The target is the chromodomain of human chromodomain-helicase-DNA-binding protein 2: ETIEKVLDSRLGKKGATGASTTVYAIEANGDPSGDFDTEKDEGEIQYLIKWKGWSYIHSTWESEESLQQQKVKGLKKLENFKKKEDEIKQWLG

The starting binder is a nanobody: QLQLVESGGGLVQAGGSMRLSCAASRNIIDAYLGWHRQAPGKQRELVAKISFMTRDDADSVKGRFTISRDNTKNTVYLQMNSLKVEDTAVYYCAAFDIDDSEGYWGQGTQVTVSS

Computed backbone of the complex, before any changes:
């Protein structure tokens, strides 16, 4: 339950987080946020979390609220990512 | 330090396809990667970007170009289909490494689409 790194962010379908969002789960069952319709579905900001002790293919999309409720360690990594996020987007254009 | 080297450009007829490659000098699994292009007399523009799990392409190329990556070869690709004369440009590979907060560019490869 320790955050190693935040890999990305997205506006995703609310609740499309956790174990159903690993690389393997998405390949097997599709992305649970894949049918997200911003006009009829509630959205939330989600972060792609690389977990300490797990390989990259076990990364999951999580909301900040979910991470806080689960009392995960390493929330400072999320705060640092948020500070860098605008720089990343500007760099990429 | 991250070095990026593009290849695969050249001359192609309109309606044709071409695949660009960008070799990275080290592991790129957690980098933001992208392809940009600059046509004569125009500003450089993002064409496609990819992170670990997500990809997106620009409206100007929507549905025609696909970015992909092979992490075992430290390589990012741009598959260009249904090419148009207006796609003529120098194409640049770009990477932003989250860990060192540094952006990197390749030298560019020329793509010329003839009618």
């Amino acid at each position: 339950e320790t955050i190693e790194k935040v890999l990305d962010s997205r506006l995703g379908k609310k609740g499309a987080t956790g174990a159903s969002t690993t690389v393997y789960a998405i390949e097997a069952n599709g992305d649970p946020s894949g049918d997200f319709d911003t006009e009829k579905d509630e959205g939330e900001i989600q972060y792609l979390i690389k977990w300490k002790g797990w390989s990259y293919i076990h990364s999951t999309w999580e909301s900040e609220e979910s991470l806080q409720q689960q009392k995960v360690k390493g929330l400072k990594k999320l705060e640092n990512f948020k500070k860098k996020e605008d720089e990343i987007k500007q760099w990429l254009g | 330090q991250l070095q990026l080297v593009e290849s695969g450009g050249g001359l192609v007829q309109a309606g044709g396809s071409m695949r660009l490659s960008c070799a990275a000098s080290r592991n790129i699994i957690d980098a933001y990667l992208g392809w940009h292009r600059q046509a004569p007399g125009k500003q450089r523009e993002l064409v496609a970007k990819i992170s670990f799990m997500t990809r997106d392409d620009a409206d100007s190329v929507k549905g025609r170009f696909t970015i992909s990556r092979d992490n075992t070869k430290n390589t990012v690709y741009l598959q260009m289909n249904s090419l148009k004369v207006e796609d003529t440009a120098v194409y640049y590979c770009a990477a932003f490494d989250i860990d060192d907060s540094e952006g990197y560019w390749g030298q560019g490869t020329q793509v010329t689409v003839s009618s």

The site combines strand residues (Lys5, Leu7, Asp8, Leu48, Trp61), nearby Tyr56, and a helix carrying Lys84, Glu87, Ile88, Trp91 and Leu92. The binder's CDR2 lies against the strands, CDR1 and CDR3 reach both strands and helix, and its framework touches the helix's end. Numbering is sequential along each chain, with no antibody scheme applied. All structures and outcomes here are computed predictions, not laboratory measurements.

Substitutions are always in the binder and are made on the parent, meaning the best design so far.

## Design 1: Tyr32Leu/Phe96Asn/Gly103Asn

Tyr32 in CDR1 hydrogen-bonds to the target's Asp8 and Leu7 backbone and touches Ile88 and Leu92. In CDR3, Phe96 rests against target Ile88 and Trp91, while Gly103 grazes Trp91. The predicted verdict is detrimental, and the binder cannot be placed reliably. Losing two aromatic rings may undermine packing on the helix, though no single substitution can be blamed.

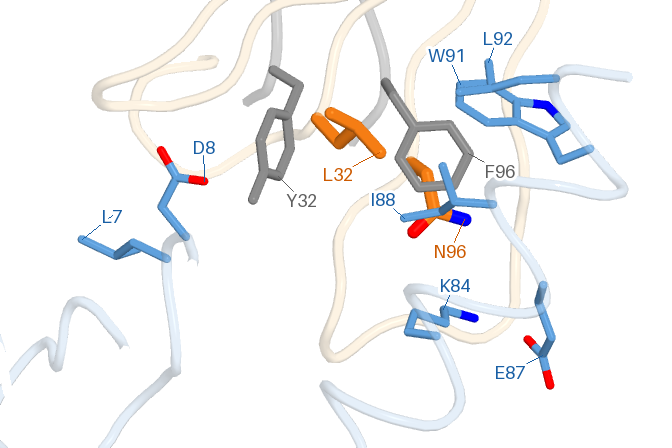
Tyr32Leu and Phe96Asn, old side chains gray and new ones orange, with target residues including Asp8, Ile88 and Trp91 in blue. Only one of the repeated predictions is pictured each time, with dashes for its possible hydrogen bonds; only those that persist from model to model count as bonds in the text.

## Design 2: Tyr32His

A smaller ring replaces the tyrosine bridging the target's strand and helix. The predicted change in binding is negligible, so the parent stays. His32 keeps the packing and the bond to the target's Leu7 backbone but loses the bond to Asp8, which therefore looks dispensable.

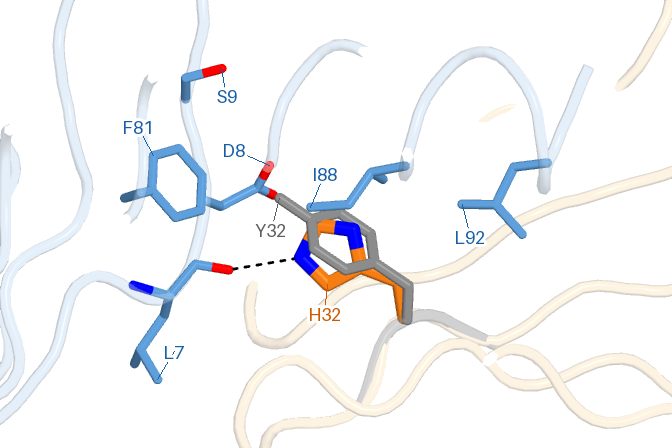
Tyr32His beside target Leu7, Asp8, Ile88 and Leu92.

## Design 3: Ser101Asn

Ser101 in CDR3 hydrogen-bonds to target Lys84. The modelled effect of asparagine is neutral, and it is not kept. Asn101 leans on Lys84 and bonds to target Glu87 instead, plausibly an even trade of polar contacts.

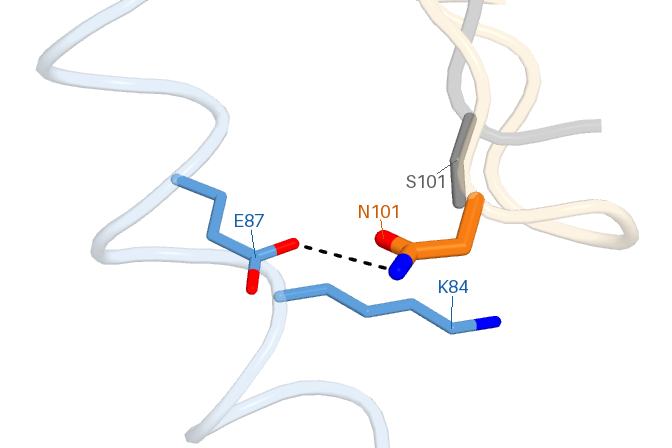
Ser101Asn with target Lys84 and Glu87.

## Design 4: Phe52Trp

Phe52 in CDR2 sits on a hydrophobic patch of target Leu7, Val23, Leu48 and Tyr56. Given tryptophan, the design is expected to bind about as well as the parent, which stays. The larger ring keeps all those partners except Val23, so extra bulk seems tolerated but unrewarded.

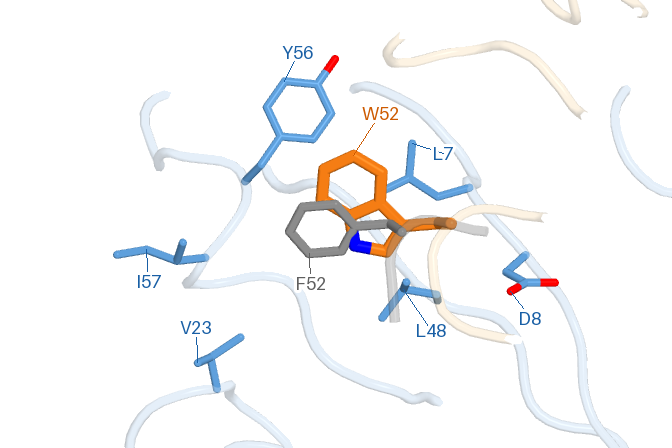
Phe52Trp with target Leu7, Val23, Leu48 and Tyr56.

## Design 5: Phe52Ala

Here the ring on that patch is cut back to a methyl group. The computed verdict is unfavorable, and no dependable binding arrangement emerges. Alanine probably cannot cover the nonpolar surface that either ring buries.

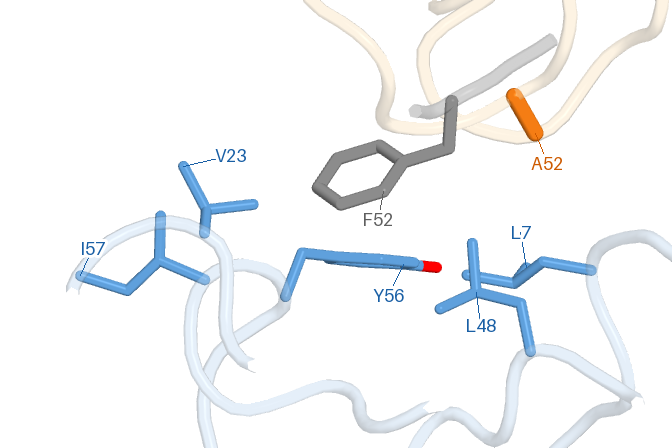
Phe52Ala with target Leu7, Val23, Leu48 and Tyr56.

## Design 6: Ile98Leu

Ile98 in CDR3 touches target Leu7, and its backbone bonds to target Lys84. Predicted binding increases slightly, making this the new parent. Leu98 keeps both contacts and also reaches target Ile88. Moving the branch point outward may fit the space between strand and helix a little better.

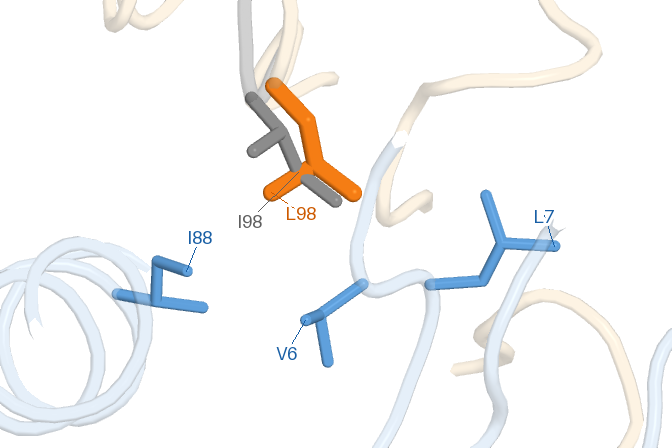
Ile98Leu with target Val6, Leu7 and Ile88.

## Design 7: Tyr32His

Histidine returns, now alongside Leu98, replacing a tyrosine that bonds to target Leu7 and Asp8 and touches Ile88 and Leu92. The predicted effect is favorable, and His32 is carried forward.

It retains the Leu7 backbone bond and Ile88 contact, while binder Leu46 and Lys49 newly reach target Gly93. The smaller ring may let the helix's end settle closer. Only Ile98Leu separates this from the neutral design 2, suggesting that a substitution's value depends on its neighbors.

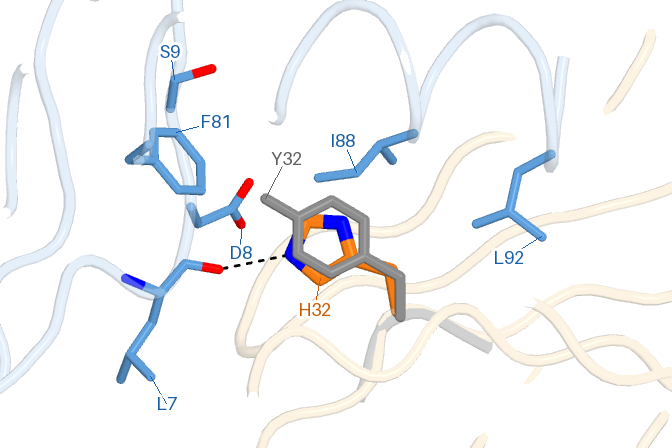
Tyr32His with target Leu7, Asp8, Phe81 and Ile88.

## Design 8: Ala95Val/Ser101Asp/Gly103Phe

In CDR3, Ala95 bonds through its backbone to target Trp91, which Gly103 grazes, and Ser101 lightly brushes target Lys84 and Glu87. With these substitutions, binding is expected to fall far short of the parent's, and the binder's placement is uncertain. Crowding around Trp91 or repulsion between the new aspartate and Glu87 could contribute.

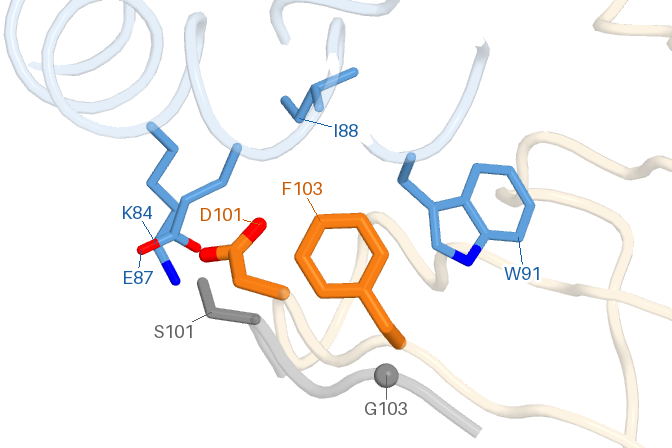
Gly103Phe and Ser101Asp with target Lys84, Glu87 and Trp91.

## Design 9: Ile29Met

Ile29 in CDR1 lies against target Tyr56. The swap is predicted to be inconsequential and is dropped. Methionine makes the same contact, suggesting little preference between these nonpolar shapes.

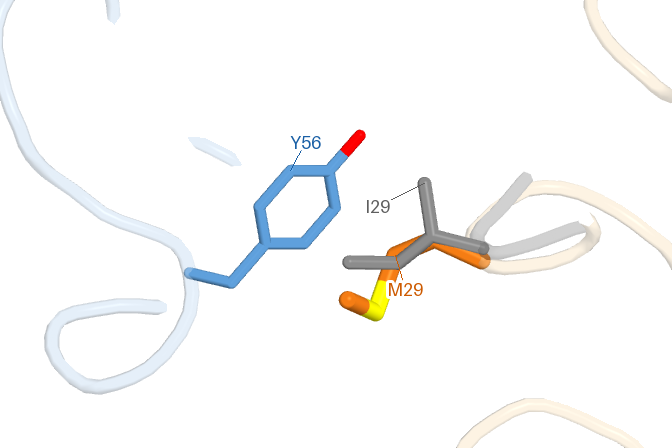
Ile29Met beside target Tyr56.

## Design 10: Thr54Phe

Thr54 in CDR2 only skims target Asp8 and Trp61 in this parent. Computed binding decreases. Phe54 gains no real packing, and binder His36 and Lys49 lose their bonds to the target backbone at Leu92 and Gly93. The bulky ring may shift how the whole binder sits.

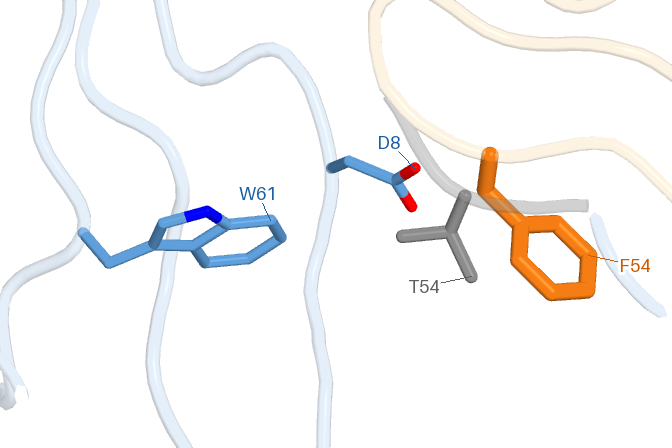
Thr54Phe with target Asp8 and Trp61.

## Design 11: Ile29Pro/Ser51His/Met53Phe

Ile29 touches target Tyr56, while in CDR2 Ser51 bonds to target Asp8 and Met53 covers target Leu48 and Trp61. The modelled effect is strongly detrimental.

Pro29 still meets Tyr56, but His51 trades the Asp8 bond for contact with target Leu7, and Phe53 moves to target Val23 and Glu27. Framework contacts with the helix's end also disappear. CDR2 may be overcrowded, though the three contributions cannot be separated here.

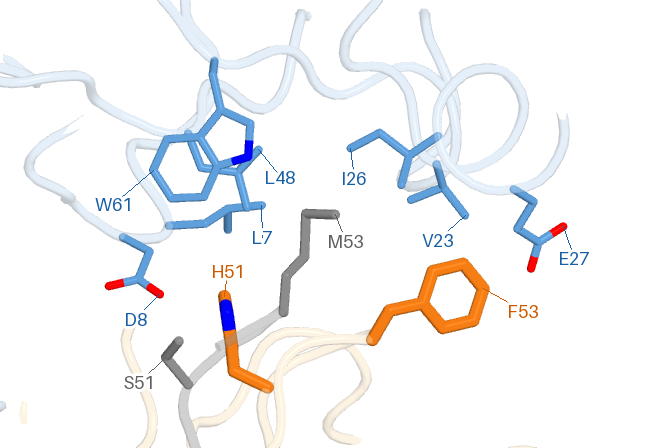
Met53Phe and Ser51His with target Leu7, Asp8, Val23, Glu27 and Leu48.

## Design 12: Met53Phe

This time only the methionine on target Leu48 and Trp61 changes. The design is expected to bind less well than the parent. Phe53 keeps Leu48 but exchanges Trp61 for target Val23, and binder Phe52 loses its own Leu48 contact. A flexible chain probably shares this patch more easily than a second ring.

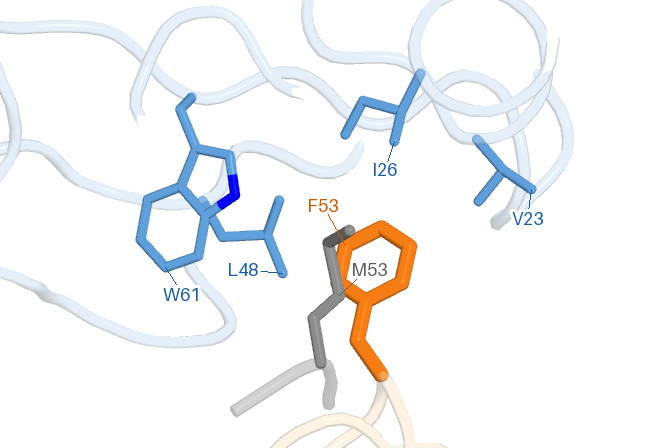
Met53Phe with target Val23, Ile26, Leu48 and Trp61.

## Design 13: Phe52Tyr

A hydroxyl is added to the ring lying on target Leu7, Leu48 and Tyr56. The predicted verdict is beneficial, and this becomes the parent. Tyr52 touches the same residues, consistent with a preference for an aromatic here, but the contacts do not explain its advantage.

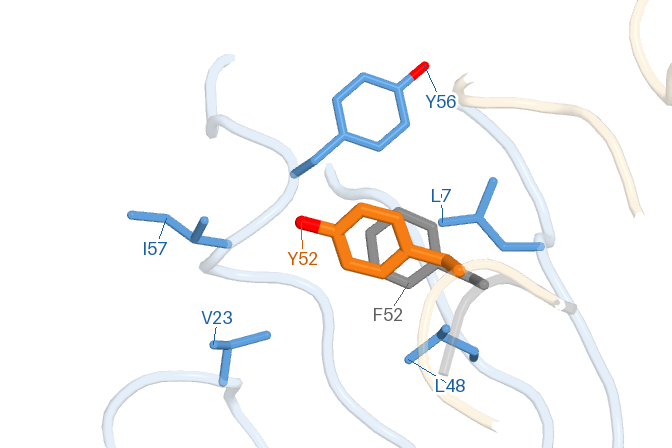
Phe52Tyr with target Leu7, Leu48 and Tyr56.

## Design 14: Ile29Leu/Lys49Met/Leu98Tyr

Ile29 meets target Tyr56, Lys49 in CDR2 bonds to the target's Gly93 backbone, and Leu98 spans target Leu7 and Ile88. Predicted binding drops sharply.

Leu29 keeps its partner, while Met49 loses the bond and touches target Leu92. Tyr98 lies against target Phe81, Lys84 and Ile88, giving up Leu7 and the backbone bond to Lys84. Binder His32 also loses its Leu7 bond. Tyrosine may be too large here, but it is not tested alone.

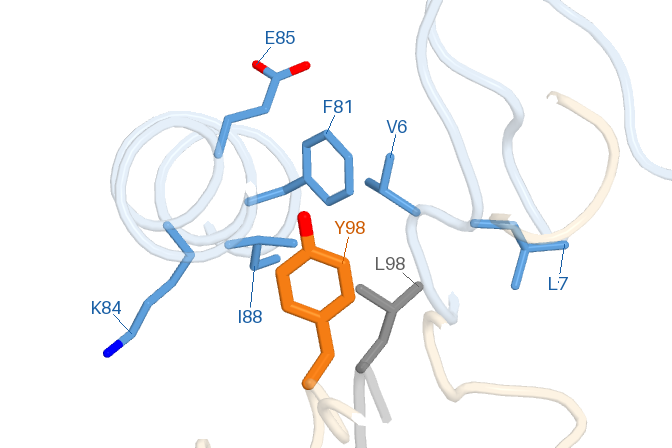
Leu98Tyr with target Leu7, Phe81, Lys84 and Ile88.

## Design 15: Phe96Tyr

Phe96 rests on target Glu87, Ile88 and Trp91. The computed effect is neutral, so phenylalanine stays. Tyr96 keeps Ile88 and Trp91 and hydrogen-bonds to Glu87, while binder Ala95 loses its backbone bond to Trp91. Gains and losses may cancel, especially as a new hydrogen bond must compete with water.

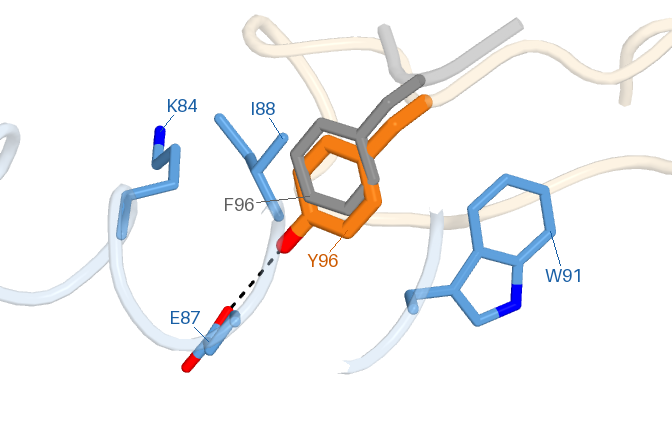
Phe96Tyr with target Lys84, Glu87, Ile88 and Trp91.

## Design 16: Asp30Ala/Ser51Gly/Asp57Tyr

Asp30 in CDR1 forms a salt bridge with target Lys5 and a hydrogen bond to target Tyr56. In CDR2, Ser51 bonds to target Asp8, and Asp57 has no consistent partner. This design is expected to surpass the parent in binding, and all three substitutions are kept.

Ala30 and Gly51 make only glancing contact, and Tyr57 finds no regular partner either. However, the backbone of binder residues 52 to 54 now bonds to Asp8. Glycine may let the loop wrap around that carboxylate, and removing two acidic side chains may also matter, but the credit belongs to the set.

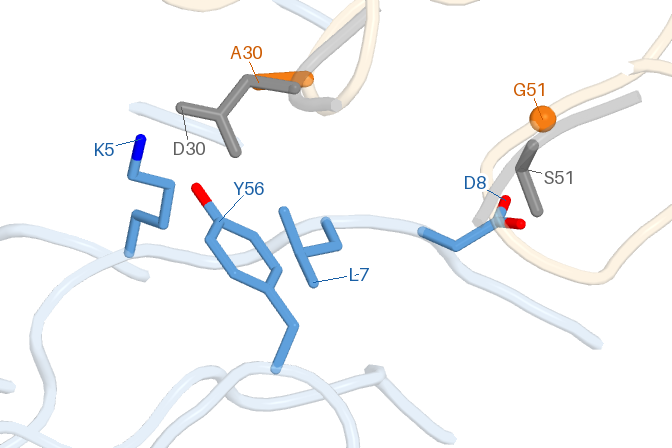
Asp30Ala and Ser51Gly with target Lys5, Leu7, Asp8 and Tyr56.

## Design 17: Ala31Val

Ala31 in CDR1 makes no lasting contact with the target. The substitution is predicted to be inconsequential, and the parent stays. Valine does not engage the target either, which probably explains the indifference.

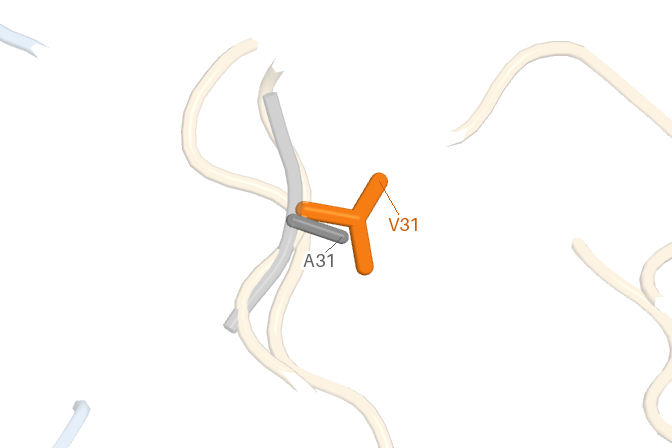
Ala31Val, with no target residue near enough to draw.

## The final design and what the target wants

The best overall is design 16: QLQLVESGGGLVQAGGSMRLSCAASRNIIAAHLGWHRQAPGKQRELVAKIGYMTRDYADSVKGRFTISRDNTKNTVYLQMNSLKVEDTAVYYCAAFDLDDSEGYWGQGTQVTVSS

It carries Asp30Ala/Tyr32His/Ser51Gly/Phe52Tyr/Asp57Tyr/Ile98Leu and is predicted to bind far better than the start, with a confidently modelled interface.

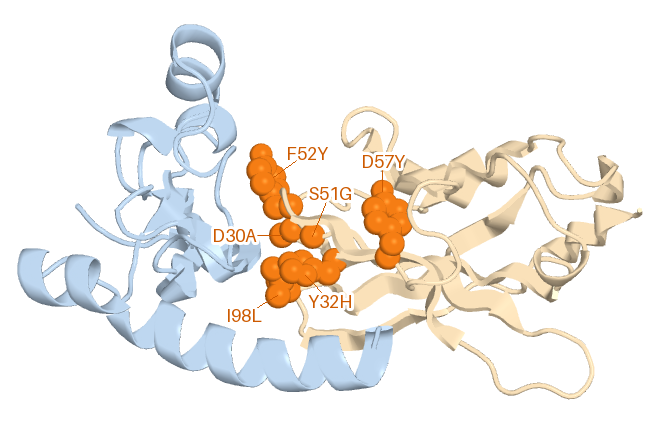
The final complex, target pale blue and binder pale orange, with side chains that differ from the start as orange spheres.

On the strand side, the predictions favor an aromatic at binder position 52, preferably tyrosine, over target Leu7, Leu48 and Tyr56. Beside it they favor flexible Met53 and small, polar Thr54, with the loop's backbone bonding to target Asp8. Gly51, Ala30 and Tyr57 are supported only as a group.

Between strand and helix, they favor the binder's compact His32 together with Leu98. Along the helix, the best design keeps aromatic Phe96 and Trp105 against target Trp91, and uses His36 and Lys49 to bond to the target's terminal backbone.

The predictions argue against removing the ring at binder position 52 or placing phenylalanine at 53 or 54. More tentatively, since the evidence comes from combined substitutions, they discourage stripping the rings from 32 and 96 or adding bulk at 51, 95, 98 and 103.